The target was an XRE family transcriptional regulator from Eubacteriales.

Target sequence: MKGGVNLYKKFESLLKERNVTAYQVSKNTGIATATLSEWKKGTYTPKADKLLKIAQYFEVPIEYFLEKRDEINE

Starting nanobody, numbered sequentially along the chain: QVQLQESGGGLVQPGGSLRLSCTASESLLSFFSVGWYRQISGKERELVARIRILIGITDYSDSVKGRFTITRDNTKNTVYLQMNSLKRGDTAVYYCNAVWFRGREKLDIWGQGTQVTVSS

Modelled complex:
């Protein structure tokens, strides 16, 4: 998926904004910590099913992850 | 149109139990969350219990923790609220609320409400 690094950056922004760790996300969504680590490294990109779980955890619409690049260029 | 059908309210003595049901007109999997709010006479509607449908996380108000349990049955498109150890302060109209997203827009719908009265 083009923008895999950008997608992880959106996830990382939520971690910082909500003051939660990837481990806490793993614990509450059932997504393995190794999967999140591979995502950070760029060797894996979550599909819609995992993005839906993450979206529910953060209480954001899945479109937060699916929209075109943010104009902020962070 | 999405519709919610509530049932299970009634009159009960302190210490008693009731089970509320909220049946949706479509799959629960189409919702972000389903939950119960209540309106105590003269007060604003407040969260009682909520379940995020896909990940199963539940949220409870402090006043009901340990006494109320929210569950879901995706095959019946129904969310339940088991209310145990009821107190007079639990007397309220209880509303089912379902939340979903359309794009970035957060939408919701409410049931008609069911009266729960705790009185001796």
């Amino acid at each position: 998926m083009k923008g895999g690094v950008n997608l992880y950056k959106k996830f990382e922004s939520l971690l910082k904004e909500r003051n939660v760790t990837a481990y806490q996300v793993s614990k509450n969504t059932g997504i393995a910590t190794a999967t999140l680590s591979e995502w950070k490294k760029g060797t894996y990109t979550p599909k819609a099913d995992k993005l839906l779980k993450i979206a529910q955890y953060f209480e954001v619409p899945i479109e937060y992850f699916l929209e075109k690049r943010d104009e902020i260029n962070e | 149109q999405v519709q919610l059908q509530e049932s299970g309210g009634g009159l009960v003595q302190p210490g008693g139990s009731l089970r509320l049901s909220c049946t949706a007109s479509e799959s629960l999997l189409s919702f972000f969350s389903v939950g119960w709010y209540r309106q105590i006479s003269g007060k604003e509607r407040e969260l009682v219990a909520r379940i995020r449908i896909l990940i199963g996380i539940t949220d409870y108000s402090d006043s009901v923790k340990g006494r109320f349990t929210i569950t879901r049955d995706n095959t019946k498109n129904t969310v339940y609220l088991q209310m145990n150890s009821l107190k007079r302060g639990d007397t309220a109209v209880y509303y089912c609320n379902a939340v979903w997203f359309r794009g970035r827009e957060k939408l919701d719908i409410w049931g008609q409400g069911t009266q729960v009265t705790v009185s001796s």

All structures and binding effects described here were predicted by computation, not measured.

The first variant, built from the starting nanobody, combined F31L in CDR1 with I57L in CDR2 and was predicted to be the stronger binder. Position 31 only grazed target Q56 with either side chain, and L57 lay against target N28 and Y57 as the isoleucine had. These contacts did not explain the gain, and neither mutation could be credited alone. Both were carried forward into the working design.

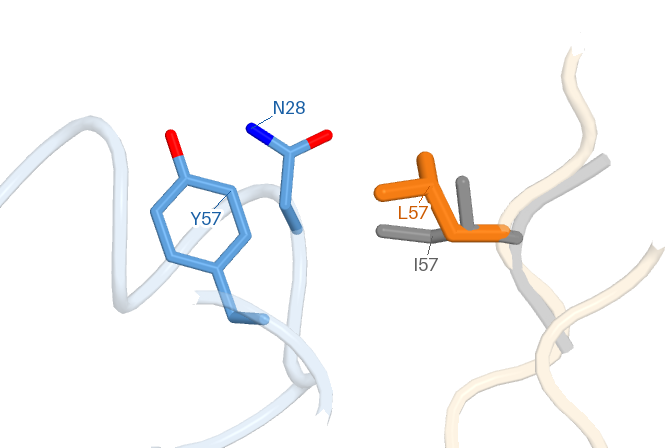
Binder mutation I57L beside target N28 and Y57, with the old side chain gray, the new one orange and target residues blue. The close-ups each come from a single predicted structure, whose polar contacts are dashed; the description keeps to bonds found in a majority of the models.

The R52Y form, altered in CDR2, performed far worse than the working design in the predictions. The arginine had rested against target Q56 and E59, hydrogen-bonded to the backbone of Q56 and Y57, and formed a salt bridge with E59. With tyrosine, no reliable binding mode emerged. A rigid, neutral ring probably could reproduce neither the reach nor the charge of arginine.

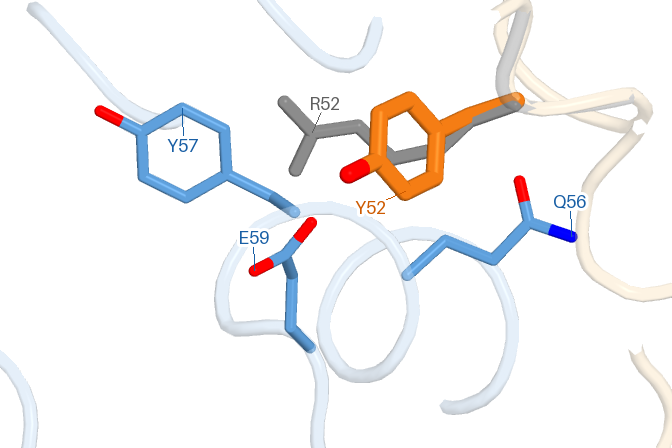
R52Y, laid onto the earlier design's pose, with target Q56, Y57 and E59.

Together, I55T in CDR2 and G103R in CDR3 rendered the binder far less potent in the model. I55 had nestled against helical target residues K53, Q56 and Y57, with its backbone hydrogen-bonded to Q56, while G103 had skimmed target P61 and E63. The variant could not be placed confidently. Lost nonpolar surface at 55 or added bulk at 103 might each have been responsible.

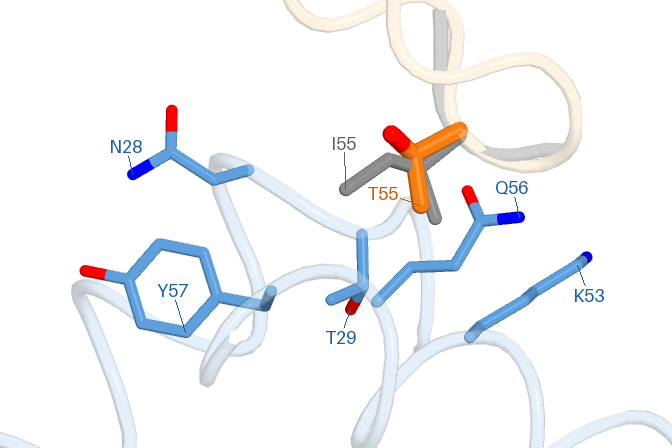
I55T, laid onto the earlier design's pose, with target N28, T29, K53, Q56 and Y57.

Following R50H in CDR2, the complex showed impaired predicted binding. R50 had formed a salt bridge with E59, in a target loop, whereas histidine scarcely reached that residue. Being shorter and mostly uncharged at neutral pH, histidine was presumably a poor partner for the carboxylate.

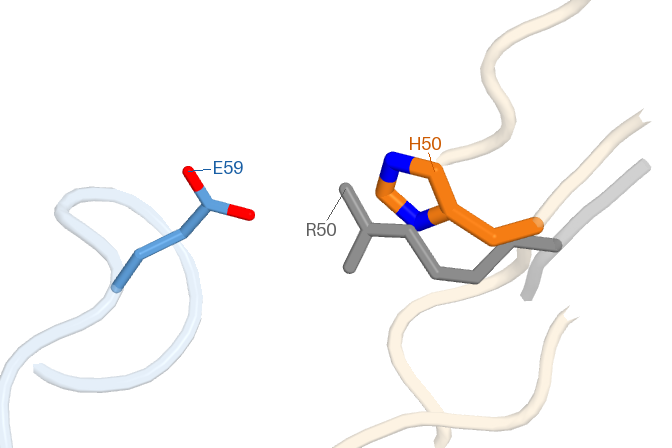
R50H with target E59.

The CDR2 pair I53T and I55N sharply lowered the computed affinity. Binder I53 had made only glancing contact with target Q56, whereas I55 had been seated against target K53, Q56 and Y57. No dependable pose was found after both became polar. Position 55 was the likelier cause, given its closer involvement, but the effects were not separated.

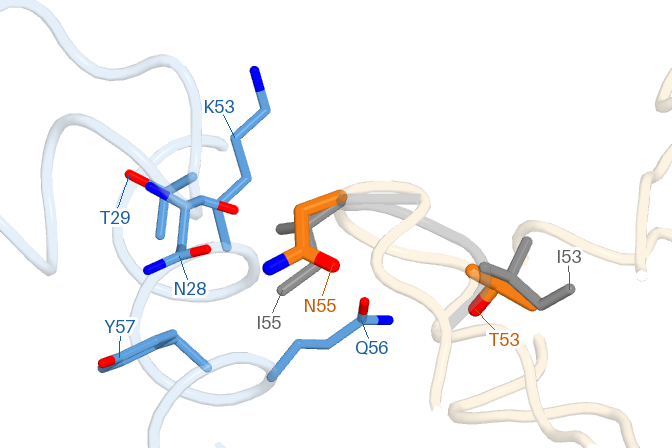
I55N and I53T, laid onto the earlier design's pose, with target N28, T29, K53, Q56 and Y57.

The sequence containing F101W in CDR3 was predicted to bind more tightly. Tryptophan covered V60 and P61 in the target loop, as phenylalanine had, although binder L54 lost its contact with target K53. The larger ring may have buried this nonpolar patch more fully. F101W joined the working design.

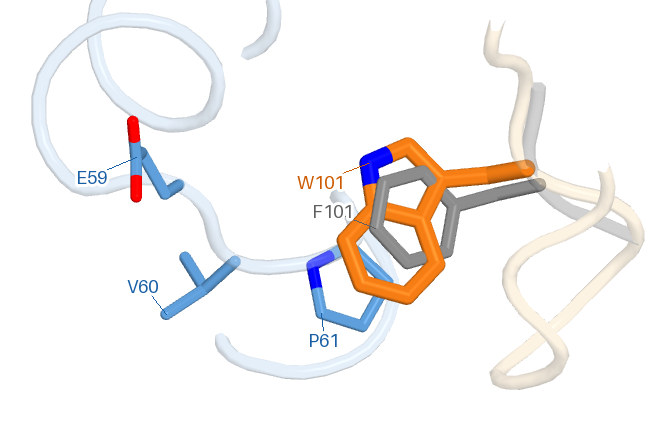
F101W with target E59, V60 and P61.

The R52K variant was built from this updated design and was modelled as the weaker binder. Lysine preserved the packing against target Q56 and E59, the salt bridge with E59 and the hydrogen bond to the Y57 backbone, but lost the bond to the Q56 backbone. Positive charge alone thus seemed insufficient. The broad guanidinium group of arginine can span neighboring carbonyl oxygens more readily than the compact amine of lysine.

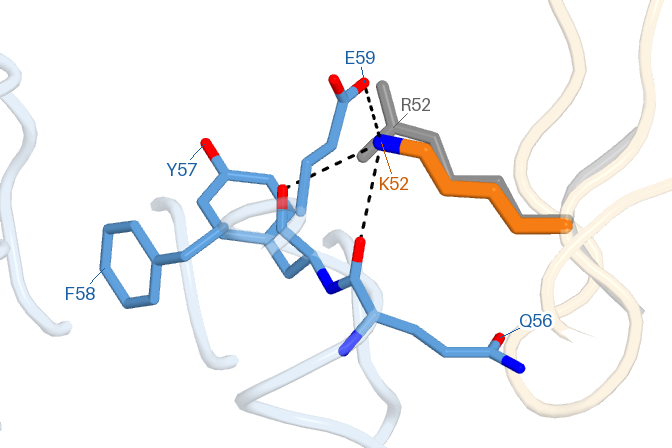
R52K with target Q56, Y57, F58 and E59.

The form carrying I55L and G103H was predicted to perform far worse than the working design. Like isoleucine, L55 sat against target T29, K53, Q56 and Y57 and kept its backbone hydrogen bond to Q56. H103 remained as marginal to target P61 and E63 as glycine had been. The contacts therefore offered no explanation, and the loss could not be assigned to either mutation.

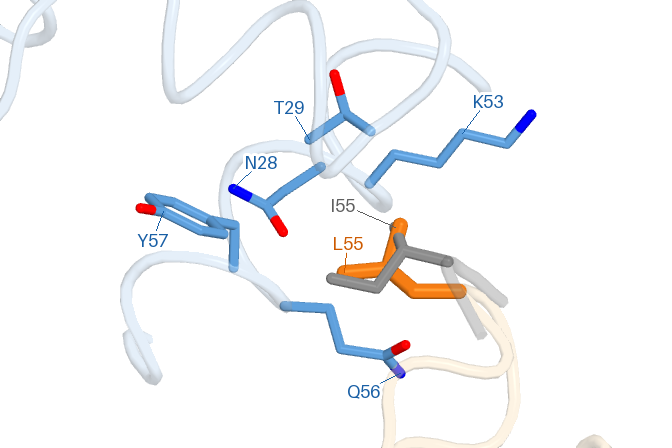
I55L with target N28, T29, K53, Q56 and Y57.

I55D rendered the binder much less potent by prediction. Isoleucine had fitted among target T29, K53, Q56 and Y57, but the aspartate variant had no trustworthy pose. Despite the nearby lysine, this site apparently favored a hydrocarbon against the tyrosine ring and the aliphatic parts of its neighbors, where a carboxylate would be costly to strip of water.

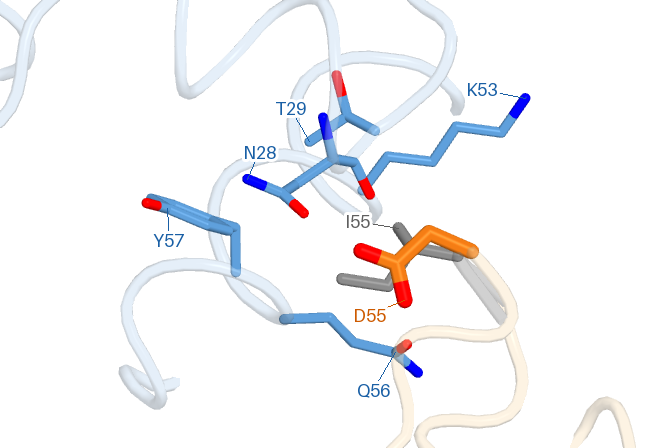
I55D, laid onto the earlier design's pose, with target N28, T29, K53, Q56 and Y57.

Following R104H in CDR3, the modelled complex showed essentially unchanged binding. Arginine had leaned on target P61 and E63 and hydrogen-bonded to the E63 backbone. Histidine kept that packing, extended it to target E67 and hydrogen-bonded to E67 instead, while binder L54 regained contact with target K53. The exchange appeared roughly even, suggesting that position 104 did not need a full positive charge. The working design retained R104.

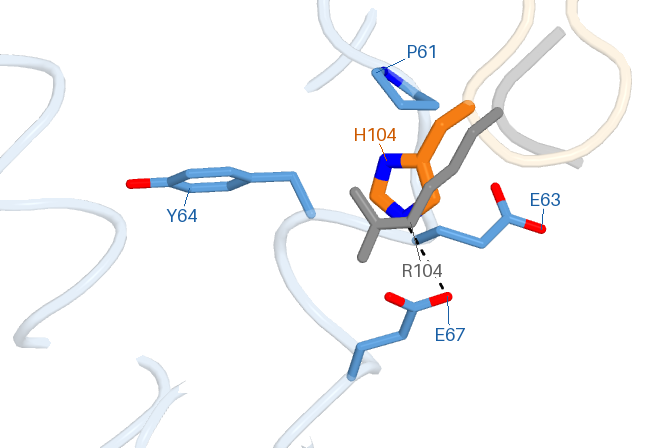
R104H with target P61, E63, Y64 and E67.

L57G in CDR2 greatly lowered the predicted affinity. Leucine had lain against target N28 and Y57, whereas glycine made no lasting contact. Elsewhere, binder F32 lost its backbone hydrogen bond to target Q56, binder R52 no longer packed against target E59, and binder D59 came close to the like charge of that glutamate. Removing the side chain probably both uncovered the target helices and loosened CDR2.

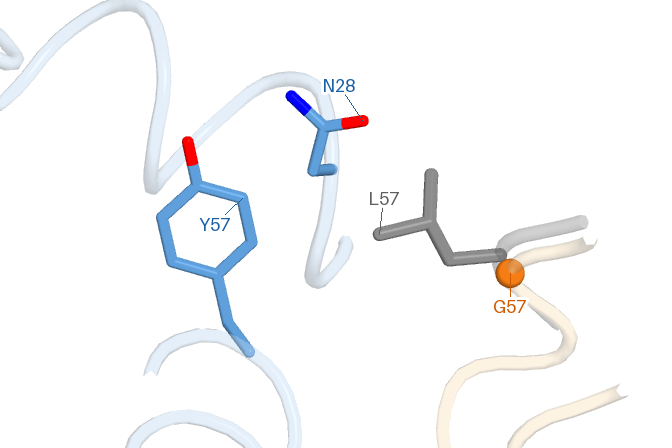
Binder L57G with target N28 and Y57.

The sequence containing I55R was expected to bind far more loosely. The fit of isoleucine against target T29, K53, Q56 and Y57 gave way to an uncertain pose. Arginine was plausibly too long and polar for this site, and it would also have brought positive charge near target K53.

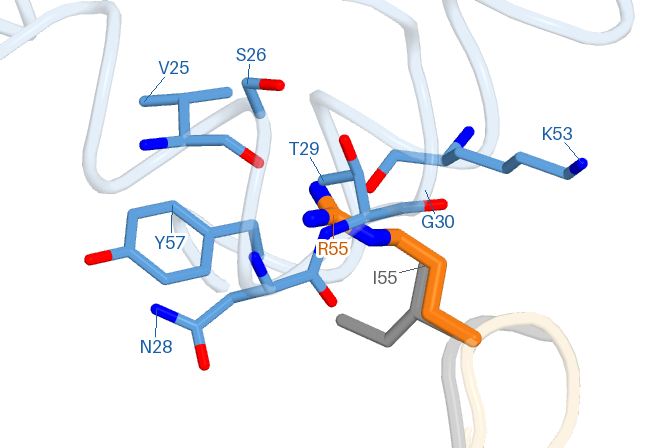
I55R, laid onto the earlier design's pose, with surrounding target residues including N28, T29, K53 and Y57.

The variant combining I53L and I55V was predicted to be much the weaker binder. Binder I53 had been peripheral to target Q56 and I55 lodged against the target helices, and the double mutant yielded no convincing pose. Both substitutions were conservative, so hydrophobicity alone did not appear to suffice. Valine may have underfilled the site, or L53 may have reshaped the loop.

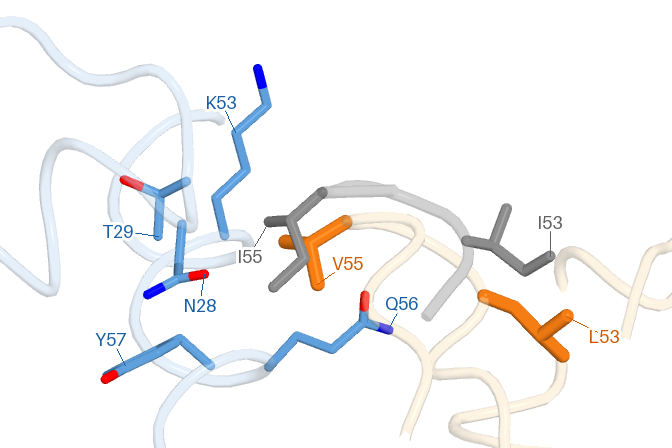
I55V and I53L with target N28, T29, K53, Q56 and Y57.

The R104W form performed better than the working design in the predictions. Tryptophan maintained contact with target P61 and E63, added Y64 and E67, and traded the hydrogen bond to the E63 backbone for one to E67. Binder K106 also gained a salt bridge with target E59. Histidine had reached E67 without net benefit, so the advantage may have come from the larger ring extending to Y64, from the new salt bridge, or from both. R104W was carried forward.

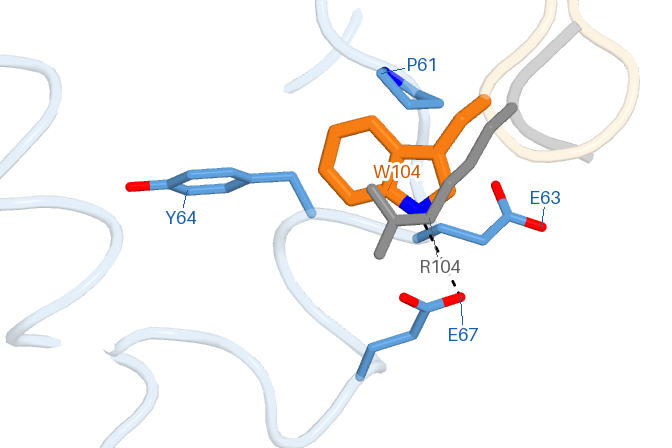
R104W with target P61, E63, Y64 and E67.

L31S in CDR1 rendered the binder less potent in the model. Both side chains merely brushed target Q56, but the salt bridge between binder K106 and target E59 disappeared. The effect was therefore probably indirect, with leucine perhaps helping to hold the binding loops in place.

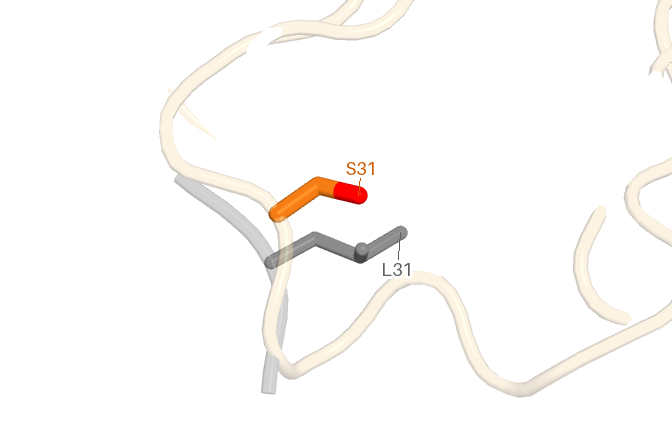
L31S, with no target residue close enough to be drawn.

Following I55H, predicted binding was severely impaired. The contacts of isoleucine with target T29, K53, Q56 and Y57 could not be compared with those of histidine, because the pose was unresolved. A flat, polar ring seemed no better suited to this site than the charged replacements had been.

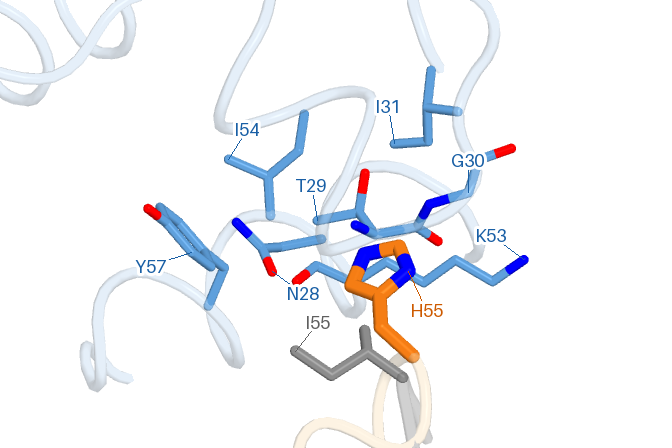
I55H, laid onto the earlier design's pose, with surrounding target residues including N28, T29, K53 and Y57.

G103P in CDR3 lowered the computed affinity steeply. Glycine had made only slight contact with target P61 and E63, yet the proline variant had no credible binding mode. Glycine permits backbone angles that other residues disfavor, proline most of all, and CDR3 may have needed this freedom to present W101 and W104. That would also fit the losses in the double mutants containing G103R and G103H.

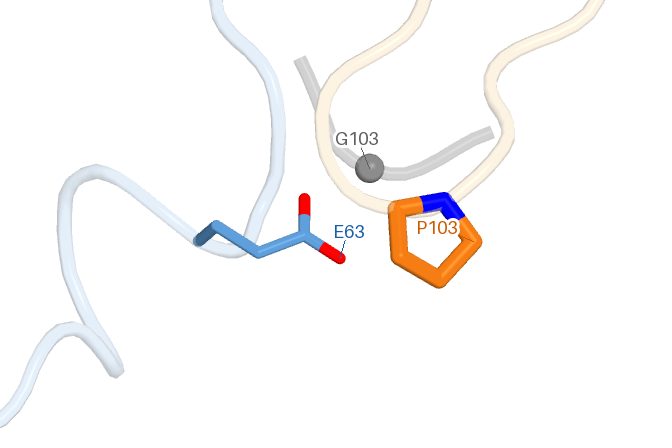
G103P with target E63.

The sequence containing R52M was predicted to bind more loosely. Methionine still lay along target Q56 and E59, but the salt bridge and the hydrogen bonds to the target backbone were gone. As with lysine, a long, flexible chain apparently sustained the pose where tyrosine had not, without replacing the polar network of arginine.

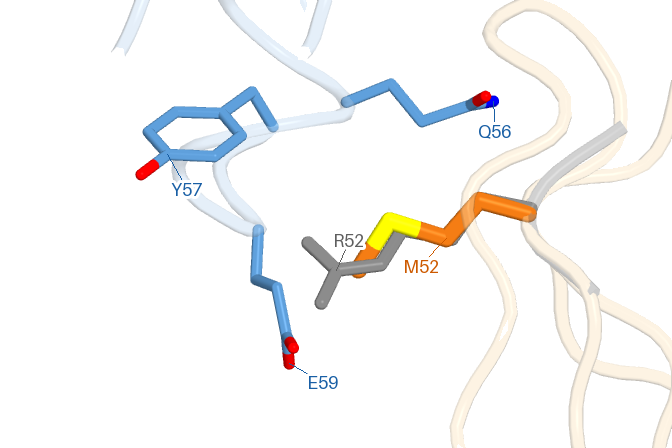
R52M with target Q56, Y57 and E59.

The best design overall carried F31L, I57L, F101W and R104W. It had a confidently modelled interface and was predicted to bind far better than the starting nanobody.

Final sequence: QVQLQESGGGLVQPGGSLRLSCTASESLLSLFSVGWYRQISGKERELVARIRILIGLTDYSDSVKGRFTITRDNTKNTVYLQMNSLKRGDTAVYYCNAVWWRGWEKLDIWGQGTQVTVSS

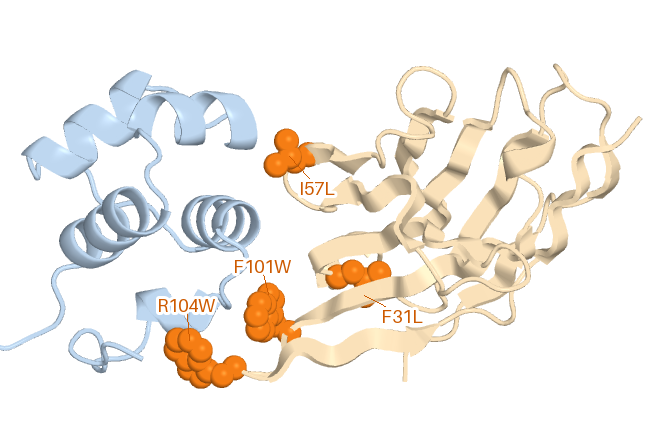
The whole final complex, with the target pale blue, the binder pale orange and side chains differing from the start as orange spheres.

Against the target helices, the predictions favored aliphatic side chains in CDR2: L54 beside target L52 and K53, I55 among T29, K53, Q56 and Y57, and L57 against N28 and Y57. Target Q56 was held by hydrogen bonds from the backbone of binder F32, L54 and I55. Target E59 favored positive partners, namely binder R50, R52 and K106, with arginine at 52 also engaging the target backbone. In CDR3, large aromatic rings were preferred, with W101 over target V60 and P61, and W104 against P61, E63, Y64 and E67.

The predictions argued against replacing binder R50 or R52, removing the side chain at 57, or placing serine at 31. Every variant that altered I55 or G103 fared far worse, although only aspartate, arginine and histidine at 55 and proline at 103 were tested alone. The favored binder thus kept its CDR2 arginines, I55 and the CDR3 glycine, and presented broad aromatic surfaces to the target around P61.